Mutating an antibody against a stage 0 sporulation protein A homolog

The surface covered by this antibody Fv consisted of a helix rich in charged side chains, the loop that follows it, and the neighboring strands. It belongs to a stage 0 sporulation protein A homolog from Eubacteriales, possibly just one domain of that protein. Every structure here, and every judgment of whether binding rose, fell or held, came from computation rather than measurement.

Target sequence: MYNVALIDNDIKCLEYMSRLLEGNEHITSLTCFQQRDGYLEELQKGNIHIAFIRLGSPGLHGFSLAKATRKVSPVTRIVFLASADSHAVIAFEERASGYLVLPVKQKRLDEVVENIMKRDLWRRGGLPE

Starting antibody: VH: EVQLVQSGAEVKKPGESLKISCKGSGYMFALFLVGWVRQMPGKGLEWMGIIDPFNSDTRYSPSFQGQVTISADKSISTAYLQWSSLKASDTAMYYCARVKRKFNAMLFWGQGTLVTVSS VL: DIQMTQSPSSLSASVGDRVTITCRASQSISNYLNWYQQKPGKAPKLLIYAASLLRSGVPSRFSGSGSGTDFTLTISSLQPEDFATYYCQQTYDEPFTFGQGTKVEVK

Structure prediction before any mutation:
């Protein structure tokens, strides 16, 4: 069960992605942010499990925000969102838990959450991989 | 902190109109569904309907279709429940809630608005 | 409309008791069932959704089980703050009907 943050300064993308995230049974709480400061304040409370961070959006600085996230809450999983026409390339050397190309389908979002959940259970249960 | 703050108690006569409000704060209101629930005095909970404040898409329980109007003004983060002509049988507590799309779970509730309709 | 029948309508219990409340749907609703707690003069509070998924912050003494038509809410060791009325709600098909409620009272 996950508390999730979604950070994007584009209100249309926030609406689109919030519908999909609200459609996932393993997400117990969703909080949306258009600005990094509000997100970082919430992150400091220590109860965000997964952060979906928009890349390639002017003024948001998603890569810098991901770095700040790792510093404040190293246990928070990071999933990047990028446009198909963005210069932000999928293959970062950061150990992101997932990467989604807009527009995102419900099935693809659910797969990313499932993969995170599977890996979390693996770590706790000590199961061989 | 996610909060839903409802308008104050109302005492009305049959035939009068009424519009009660539900103001969301601590979250981006337009992005989340708002549901309405009636509880008649001493009775259980009744699902009235739901609205998506982003596009005003609205659905009603058949028992309430045509009896009330559910609406929202996302610019002031507020949902509304409205009667054009109140009846004594409308006497009840009315709750709004923020609804999770999967399973339609009502996660955050307003404090309720007591509506009393008597001659 | 899908009818939801709770059993019992009320019960008396002591702190520490194991409490079981059942909810029966008039047709299969898969796992589209939510449980709420309501104390007098207060708004309802979501405990469980999807029949068995515990809301964050709800004590682990609460559990839900069932699928199809028969569902159970269990409180493993009743605490003083658990005296309340409990409602199930199906969300398989609109209108999203509630059960009539089960009042848990001090014995």
């Amino acid at each position: 069960m996950y508390n999730v943050a979604l950070i994007d300064n584009d209100i249309k993308c926030l609406e689109y992605m919030s519908r999909l995230l609200e459609g996932n049974e393993h997400i117990t709480s969703l909080t949306c942010f258009q600005q990094r400061d509000g997100y970082l304040e919430e992150l400091q409370k220590g109860n965000i499990h997964i952060a979906f961070i928009r890349l390639g959006s002017p003024g948001l600085h998603g890569f810098s925000l991901a770095k700040a996230t790792r510093k404040v809450s190293p246990v928070t999983r990071i999933v990047f969102l990028a446009s198909a026409d963005s210069h932000a390339v999928i293959a970062f050397e950061e150990r992101a838990s997932g990467y989604l190309v807009l527009p995102v389908k419900q099935k693809r979002l659910d797969e990313v959450v499932e993969n995170i959940m599977k890996r979390d259970l693996w770590r706790r249960g000590g199961l061989p991989e | 902190e996610v909060q839903l703050v409802q308008s104050g108690a109302e005492v009305k006569k049959p035939g009068e109109s009424l519009k009660i409000s539900c103001k969301g704060s601590g979250y981006m209101f337009a992005l989340f569904l708002v549901g309405w629930v009636r509880q008649m005095p001493g009775k259980g909970l009744e699902w009235m309907g739901i609205i998506d404040p982003f596009n005003s898409d609205t659905r009603y329980s058949p028992s309430f279709q045509g009896q009330v109007t559910i609406s929202a003004d996302k610019s002031i983060s507020t949902a509304y429940l409205q009667w054009s002509s109140l009846k004594a049988s409308d006497t009840a507590m009315y709750y709004c809630a923020r609804v999770k799309r999967k399973f339609n779970a009502m996660l955050f509730w307003g404090q309720g608005t007591l509506v009393t309709v008597s001659s | 409309d899908i009818q939801m029948t709770q059993s019992p309508s009320s019960l008396s219990a002591s702190v520490g008791d194991r409490v079981t409340i059942t909810c029966r749907a008039s047709q299969s609703i898969s796992n589209y069932l939510n449980w709420y707690q309501q104390k007098p003069g207060k708004a309802p509070k979501l405990l469980i959704y999807a029949a068995s998924l515990l809301r964050s912050g709800v004590p682990s003494r609460f559990s839900g089980s069932g699928s199809g038509t028969d569902f159970t809410l269990t409180i493993s060791s009743l605490q003083p703050e658990d005296f309340a009325t409990y409602y199930c709600q199906q969300t398989y098909d609109e209108p999203f009907t509630f059960g009539q409620g089960t009042k848990v009272e001090v014995k």

Numbering is sequential along each chain. HC and LC mark the antibody's heavy and light chains, and target residues are identified as such.

The first mutant was HC F54R/LC L53M/LC S56I. HC F54 had rested against target E15, LC L53 against target M1, and LC S56 had only grazed target T28. After these mutations, predicted affinity was far lower than at the start. No reliable complex emerged, so the loss could not be traced to any one position.

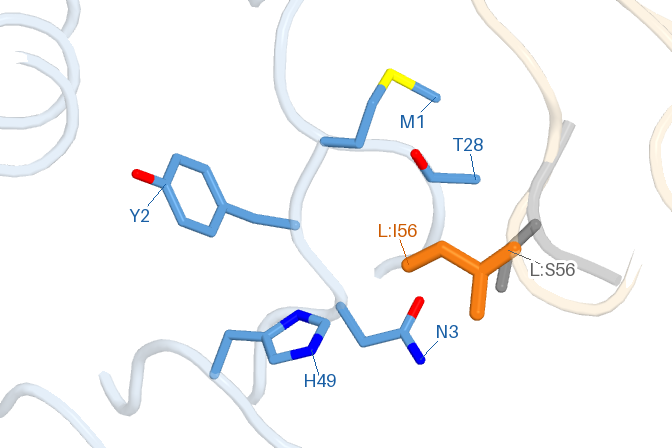
LC S56I beside target M1, N3 and T28, with the old side chain gray, the new one orange and target residues blue. The close-ups each come from a single predicted structure, whose polar contacts are dashed; only those that persist from model to model count as bonds in the text.

Next came HC L31I/K100Y. HC L31 had packed against target L14, E15 and C32, while HC K100 hydrogen-bonded to the backbone of target E22, N24 and I27. Placed in the starting design, the pair shifted modelled binding very unfavorably, and the docking was again uncertain. A lysine ammonium group can serve several backbone carbonyls at once, which tyrosine cannot, although the isoleucine may also have contributed.

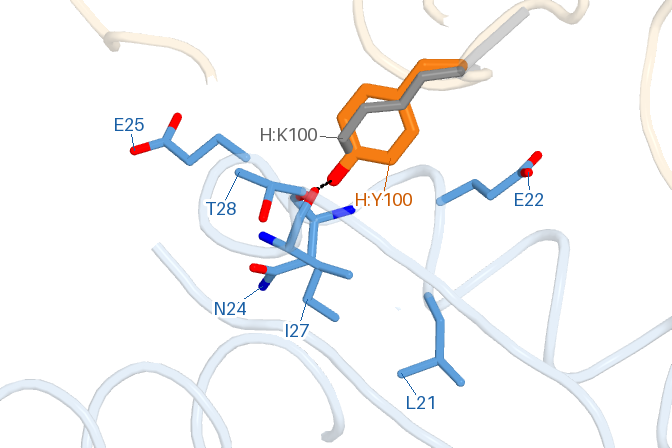
HC K100Y near target E22, N24 and I27.

HC F54N/R101K replaced the ring on target E15 and an arginine that lay along target R19 and E22, close to the positive charge of the former. The computed verdict was strongly destabilizing. With no trustworthy arrangement to inspect, I could not separate the two mutations.

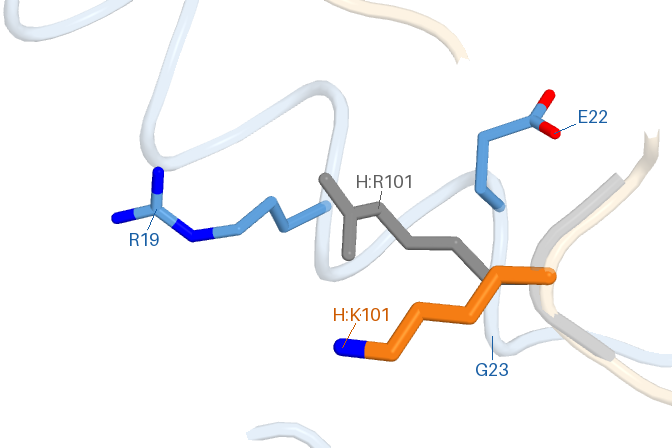
HC R101K near target R19, E22 and G23.

HC F54W/LC S56N changed the same ring over target E15, along with the serine at the edge of target T28. The predicted grip tightened, and this became the best design so far. HC W54 reached target I11 as well as E15, and HC D52 no longer sat close to the like charge of target E15. LC N56 lay against target M1 and hydrogen-bonded to its backbone and to target N3. The broader ring and the longer polar side chain could both have helped.

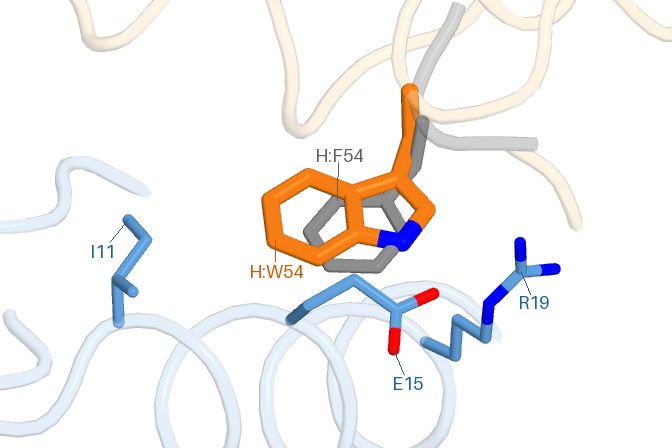
HC F54W with target I11, E15 and R19.

LC L53H altered a leucine that now lay against target M1 and E25. By the model's reckoning, this mutant was a stronger binder than the best design so far, and it was carried forward. Histidine kept the packing on target M1 and added a hydrogen bond to target E25. A ring with a polar edge probably suited a spot between a methionine and a carboxylate better than leucine did.

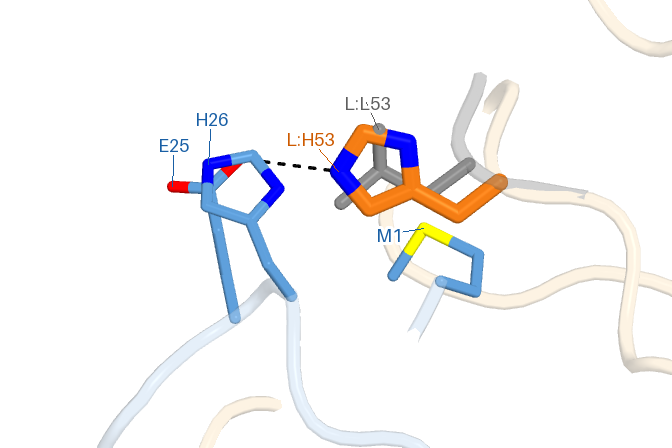
LC L53H with target M1, E25 and H26.

LC H53L/N56S restored both original light-chain residues, replacing the hydrogen-bond partners of target E25 and N3. Contact with the target was expected to weaken, and the reversions were dropped. The leucine only packed on target M1 and E25, and the serine merely brushed target N3 and T28. This agreed with the benefit of histidine, but did not establish a separate one for asparagine.

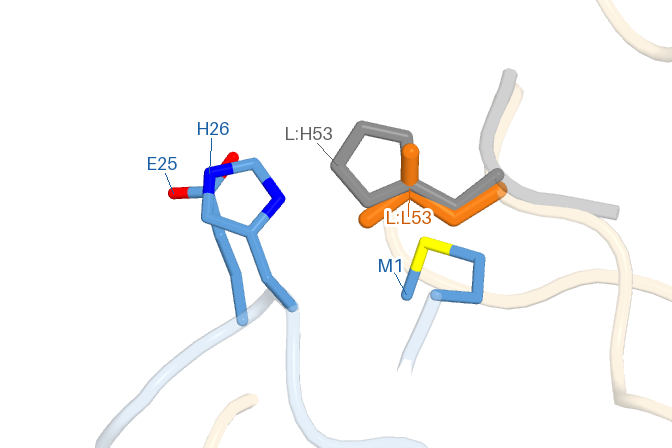
LC H53L with target M1, E25 and H26.

HC W54S exchanged the indole covering target I11 and E15 for a small hydroxyl side chain. Predicted affinity fell far below that of the best design so far. Serine hydrogen-bonded to target R19, while HC L107 gained packing on target T28 and LC N56 a bond to the target M1 backbone. Apparently these could not make up for uncovering the helix.

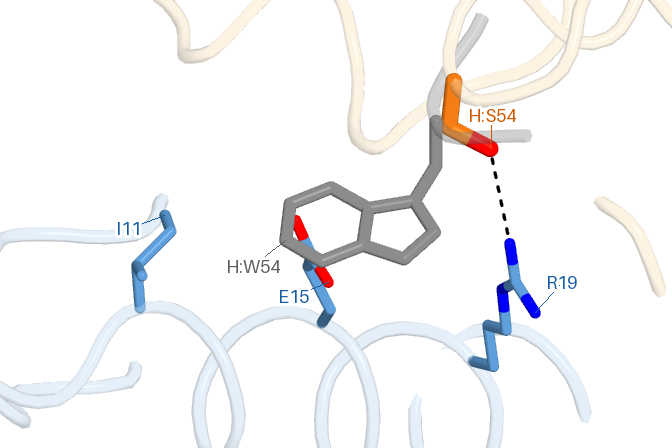
HC W54S with target I11, E15 and R19.

HC W54L/LC Y49S changed that tryptophan together with a framework tyrosine, which had packed on target T28 and hydrogen-bonded to it and to the target E25 backbone. In the best design so far, the pair moved computed binding sharply in the wrong direction. HC L54 reached target E15 but not I11, and LC S49 made no lasting contact. LC H53 lost its bond to target E25, though LC N56 gained one to target T28. Either smaller side chain could have been responsible.

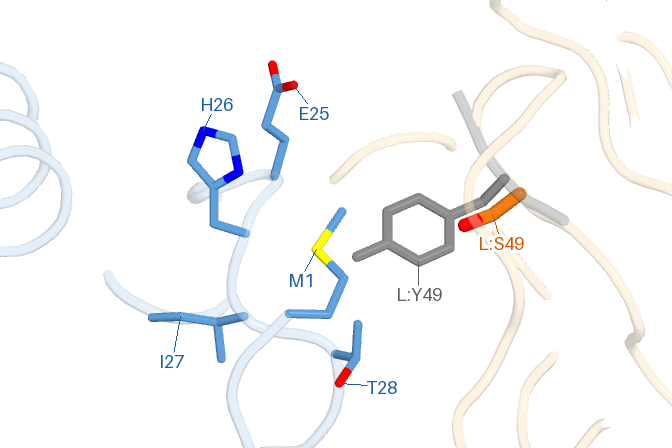
LC Y49S near target M1, E25 and T28.

HC L31G removed the side chain lying among target L14, E15 and C32. The model judged it severely destabilizing. Glycine made only glancing contacts along the helix, and the surroundings rearranged. HC A30, F32 and W54 picked up target E15, S18 and Y16, respectively, but HC M28 lost target Q34, HC W54 lost target I11, and HC R98 lost its bond to the target L30 backbone. I inferred that the leucine helped seat the whole heavy chain.

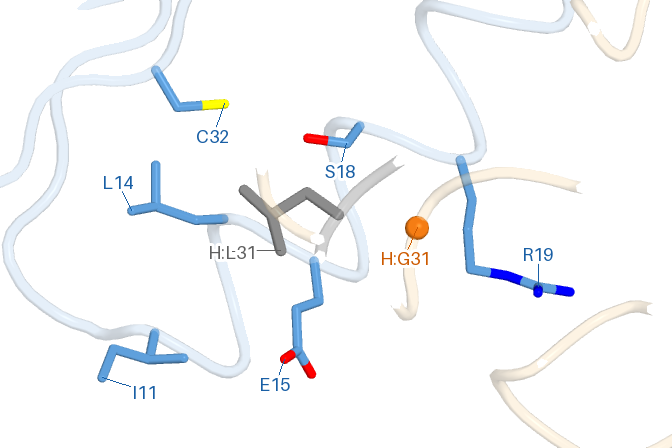
HC L31G with target L14, E15, S18 and C32.

HC W54R/R101W/K102R changed the residues covering target I11 and E15, target R19 and E22, and the target G23 to E25 turn. The modelled grip loosened drastically relative to the best design so far. No dependable complex was obtained. Losing the tryptophan at HC 54 might have sufficed, so this said little about the other two mutations.

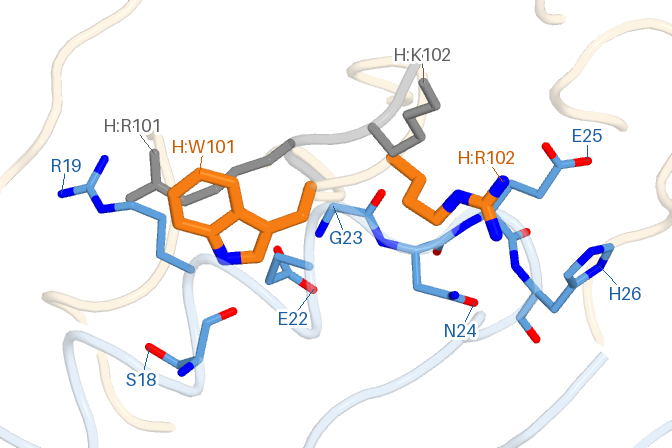
HC R101W/K102R, laid onto the earlier design's pose, near target R19, E22, G23 and E25.

HC M106A shortened a CDR-H3 residue that had no persistent contact with the target. The mutant was predicted to bind about as well as the best design so far, which stayed in place. Alanine made no steady contact either, consistent with a position outside the interface.

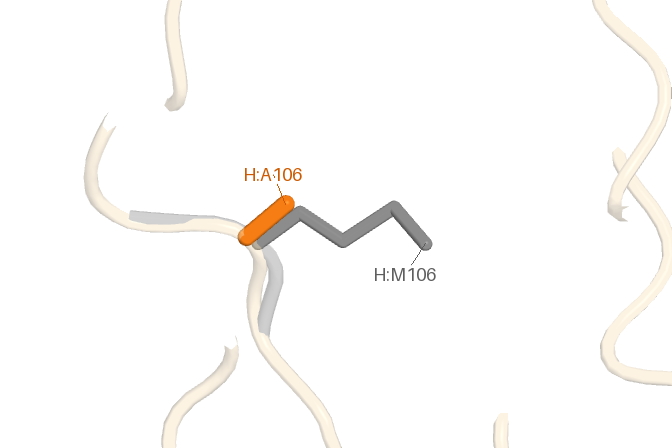
HC M106A, with no target residue close enough to draw.

In HC A30Q/LC Y49L/LC L54I, the alanine had made no regular contact, the tyrosine had engaged target T28 and the E25 backbone, and the leucine had just skimmed target M1. With these applied, binding was expected to strengthen, and all three were kept. HC Q30 lightly touched target I11, LC L49 target M1 and T28, and LC I54 target M1. These faint contacts did not explain the gain, especially as the tyrosine's hydrogen bonds were gone.

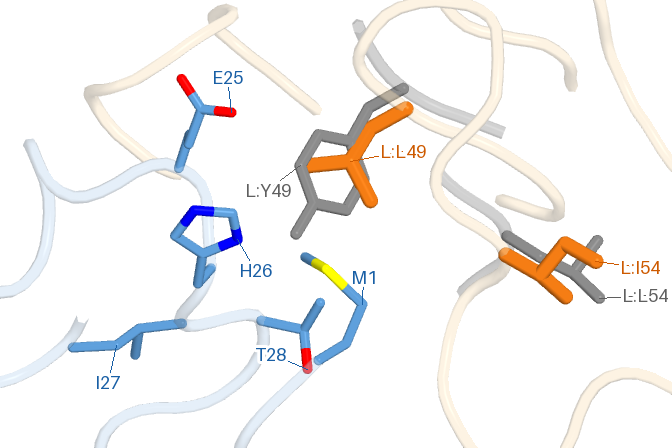
LC Y49L/L54I near target M1, E25 and T28.

HC V34L/HC W54F/LC L49Y changed a valine away from the target, the tryptophan on target I11 and E15, and the leucine lightly touching target M1 and T28. Predicted affinity was lower than for the best design so far. HC L34 stayed out of contact, and the tyrosine regained target E25 and T28, but HC F54 no longer reached target I11. That fitted a preference for tryptophan without isolating it.

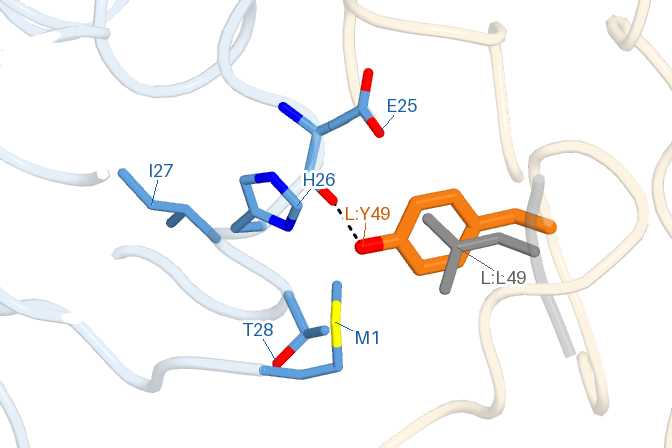
LC L49Y near target M1, E25 and T28.

HC R101N replaced the arginine that packed along target R19 and E22 and bonded to E22 through its own backbone. In the best design so far, it shifted modelled binding unfavorably. Asparagine kept the packing on target E22 and bonded to the backbone of target R19 and G23, but HC K102 lost its packing on target N24. Arginine's length, or its charge near target E22, seemed to outweigh any repulsion from target R19.

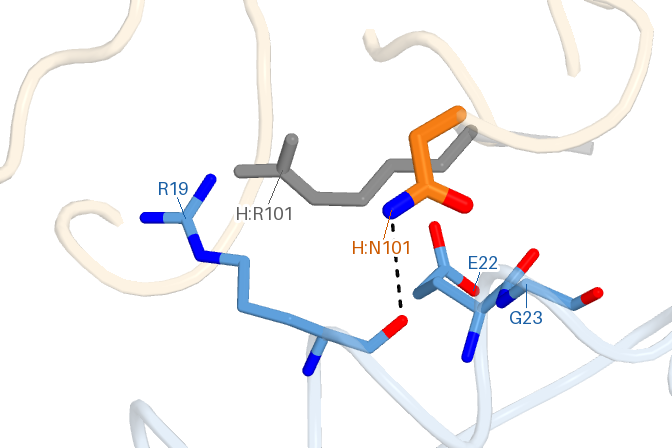
HC R101N with target R19, E22 and G23.

HC V99R altered a valine in only marginal contact with target E22. It was computed to be heavily destabilizing and was discarded. Arginine touched that glutamate just as faintly, so the contacts offered no explanation. The larger side chain may have disturbed CDR-H3 itself.

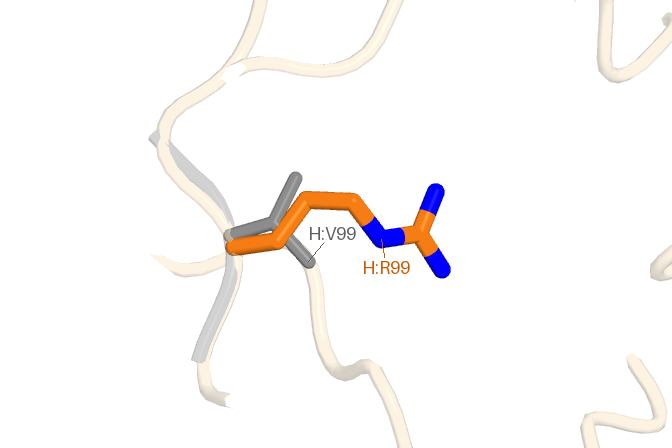
HC V99R, with no target residue near enough to show.

In HC M28L/D52N/K102R, the methionine had spanned target L14, C32 and Q34, and the aspartate had formed a salt bridge with target R19. The lysine had lain across target G23, N24 and E25, with a main-chain bond to target E22. The predicted grip was much looser than in the best design so far. Leucine retained only target C32, asparagine gave up the salt bridge, and arginine kept the main-chain bond but lost target N24. Any of these losses could have mattered.

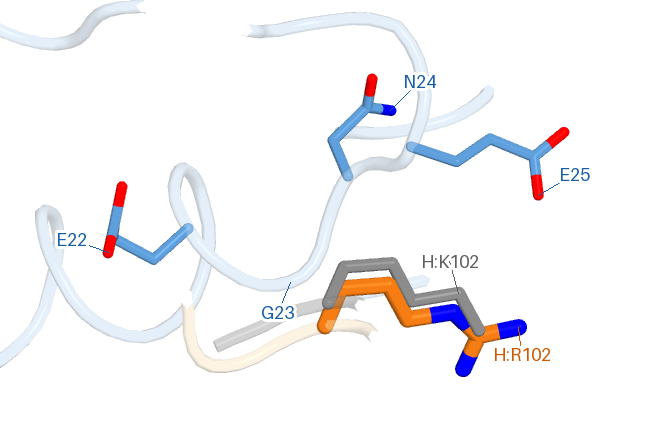
HC K102R with target E22, G23, N24 and E25.

The best design overall carried HC A30Q/F54W and LC Y49L/L53H/L54I/S56N. It was predicted to bind far better than the start, with a confidently modelled interface.

Final antibody: VH: EVQLVQSGAEVKKPGESLKISCKGSGYMFQLFLVGWVRQMPGKGLEWMGIIDPWNSDTRYSPSFQGQVTISADKSISTAYLQWSSLKASDTAMYYCARVKRKFNAMLFWGQGTLVTVSS VL: DIQMTQSPSSLSASVGDRVTITCRASQSISNYLNWYQQKPGKAPKLLILAASHIRNGVPSRFSGSGSGTDFTLTISSLQPEDFATYYCQQTYDEPFTFGQGTKVEVK

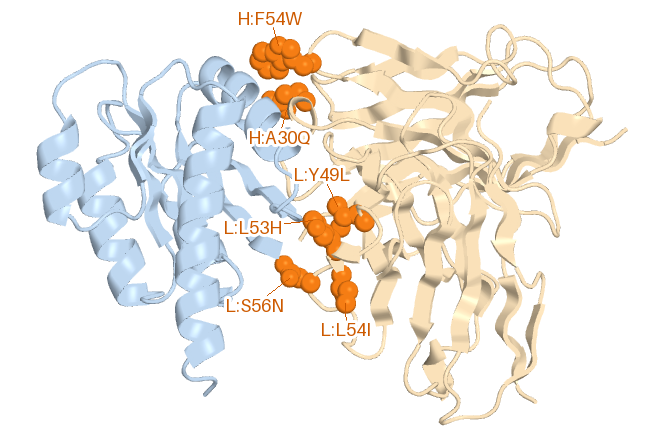
The whole final complex, with the target pale blue, the antibody pale orange and side chains that differ from the start as orange spheres.

The predictions favored broad coverage of the target helix, with tryptophan at HC 54 over target I11 and E15, and leucine at HC 31 among target L14, E15 and C32. Shrinking either to serine or glycine, respectively, was very costly. HC M28 and F32 extended that packing onto the strand, where HC R98 bonded to the target L30 backbone.

Around the end of the helix, the favored designs kept HC D52 paired with target R19, HC K100 bonded to the target backbone, and HC R101, K102 and F103 laid along target R19 to E25. Of these, only HC R101 was tested alone, and it was preferred to asparagine.

On the light chain, the models favored histidine at LC 53 against target M1, although its bond to target E25 did not persist in the final complex. LC N56 bonded to target N3 and T28, and LC 49 did not need tyrosine. The predictions argued against arginine at HC 99, and against trading broad packing for an isolated hydrogen bond.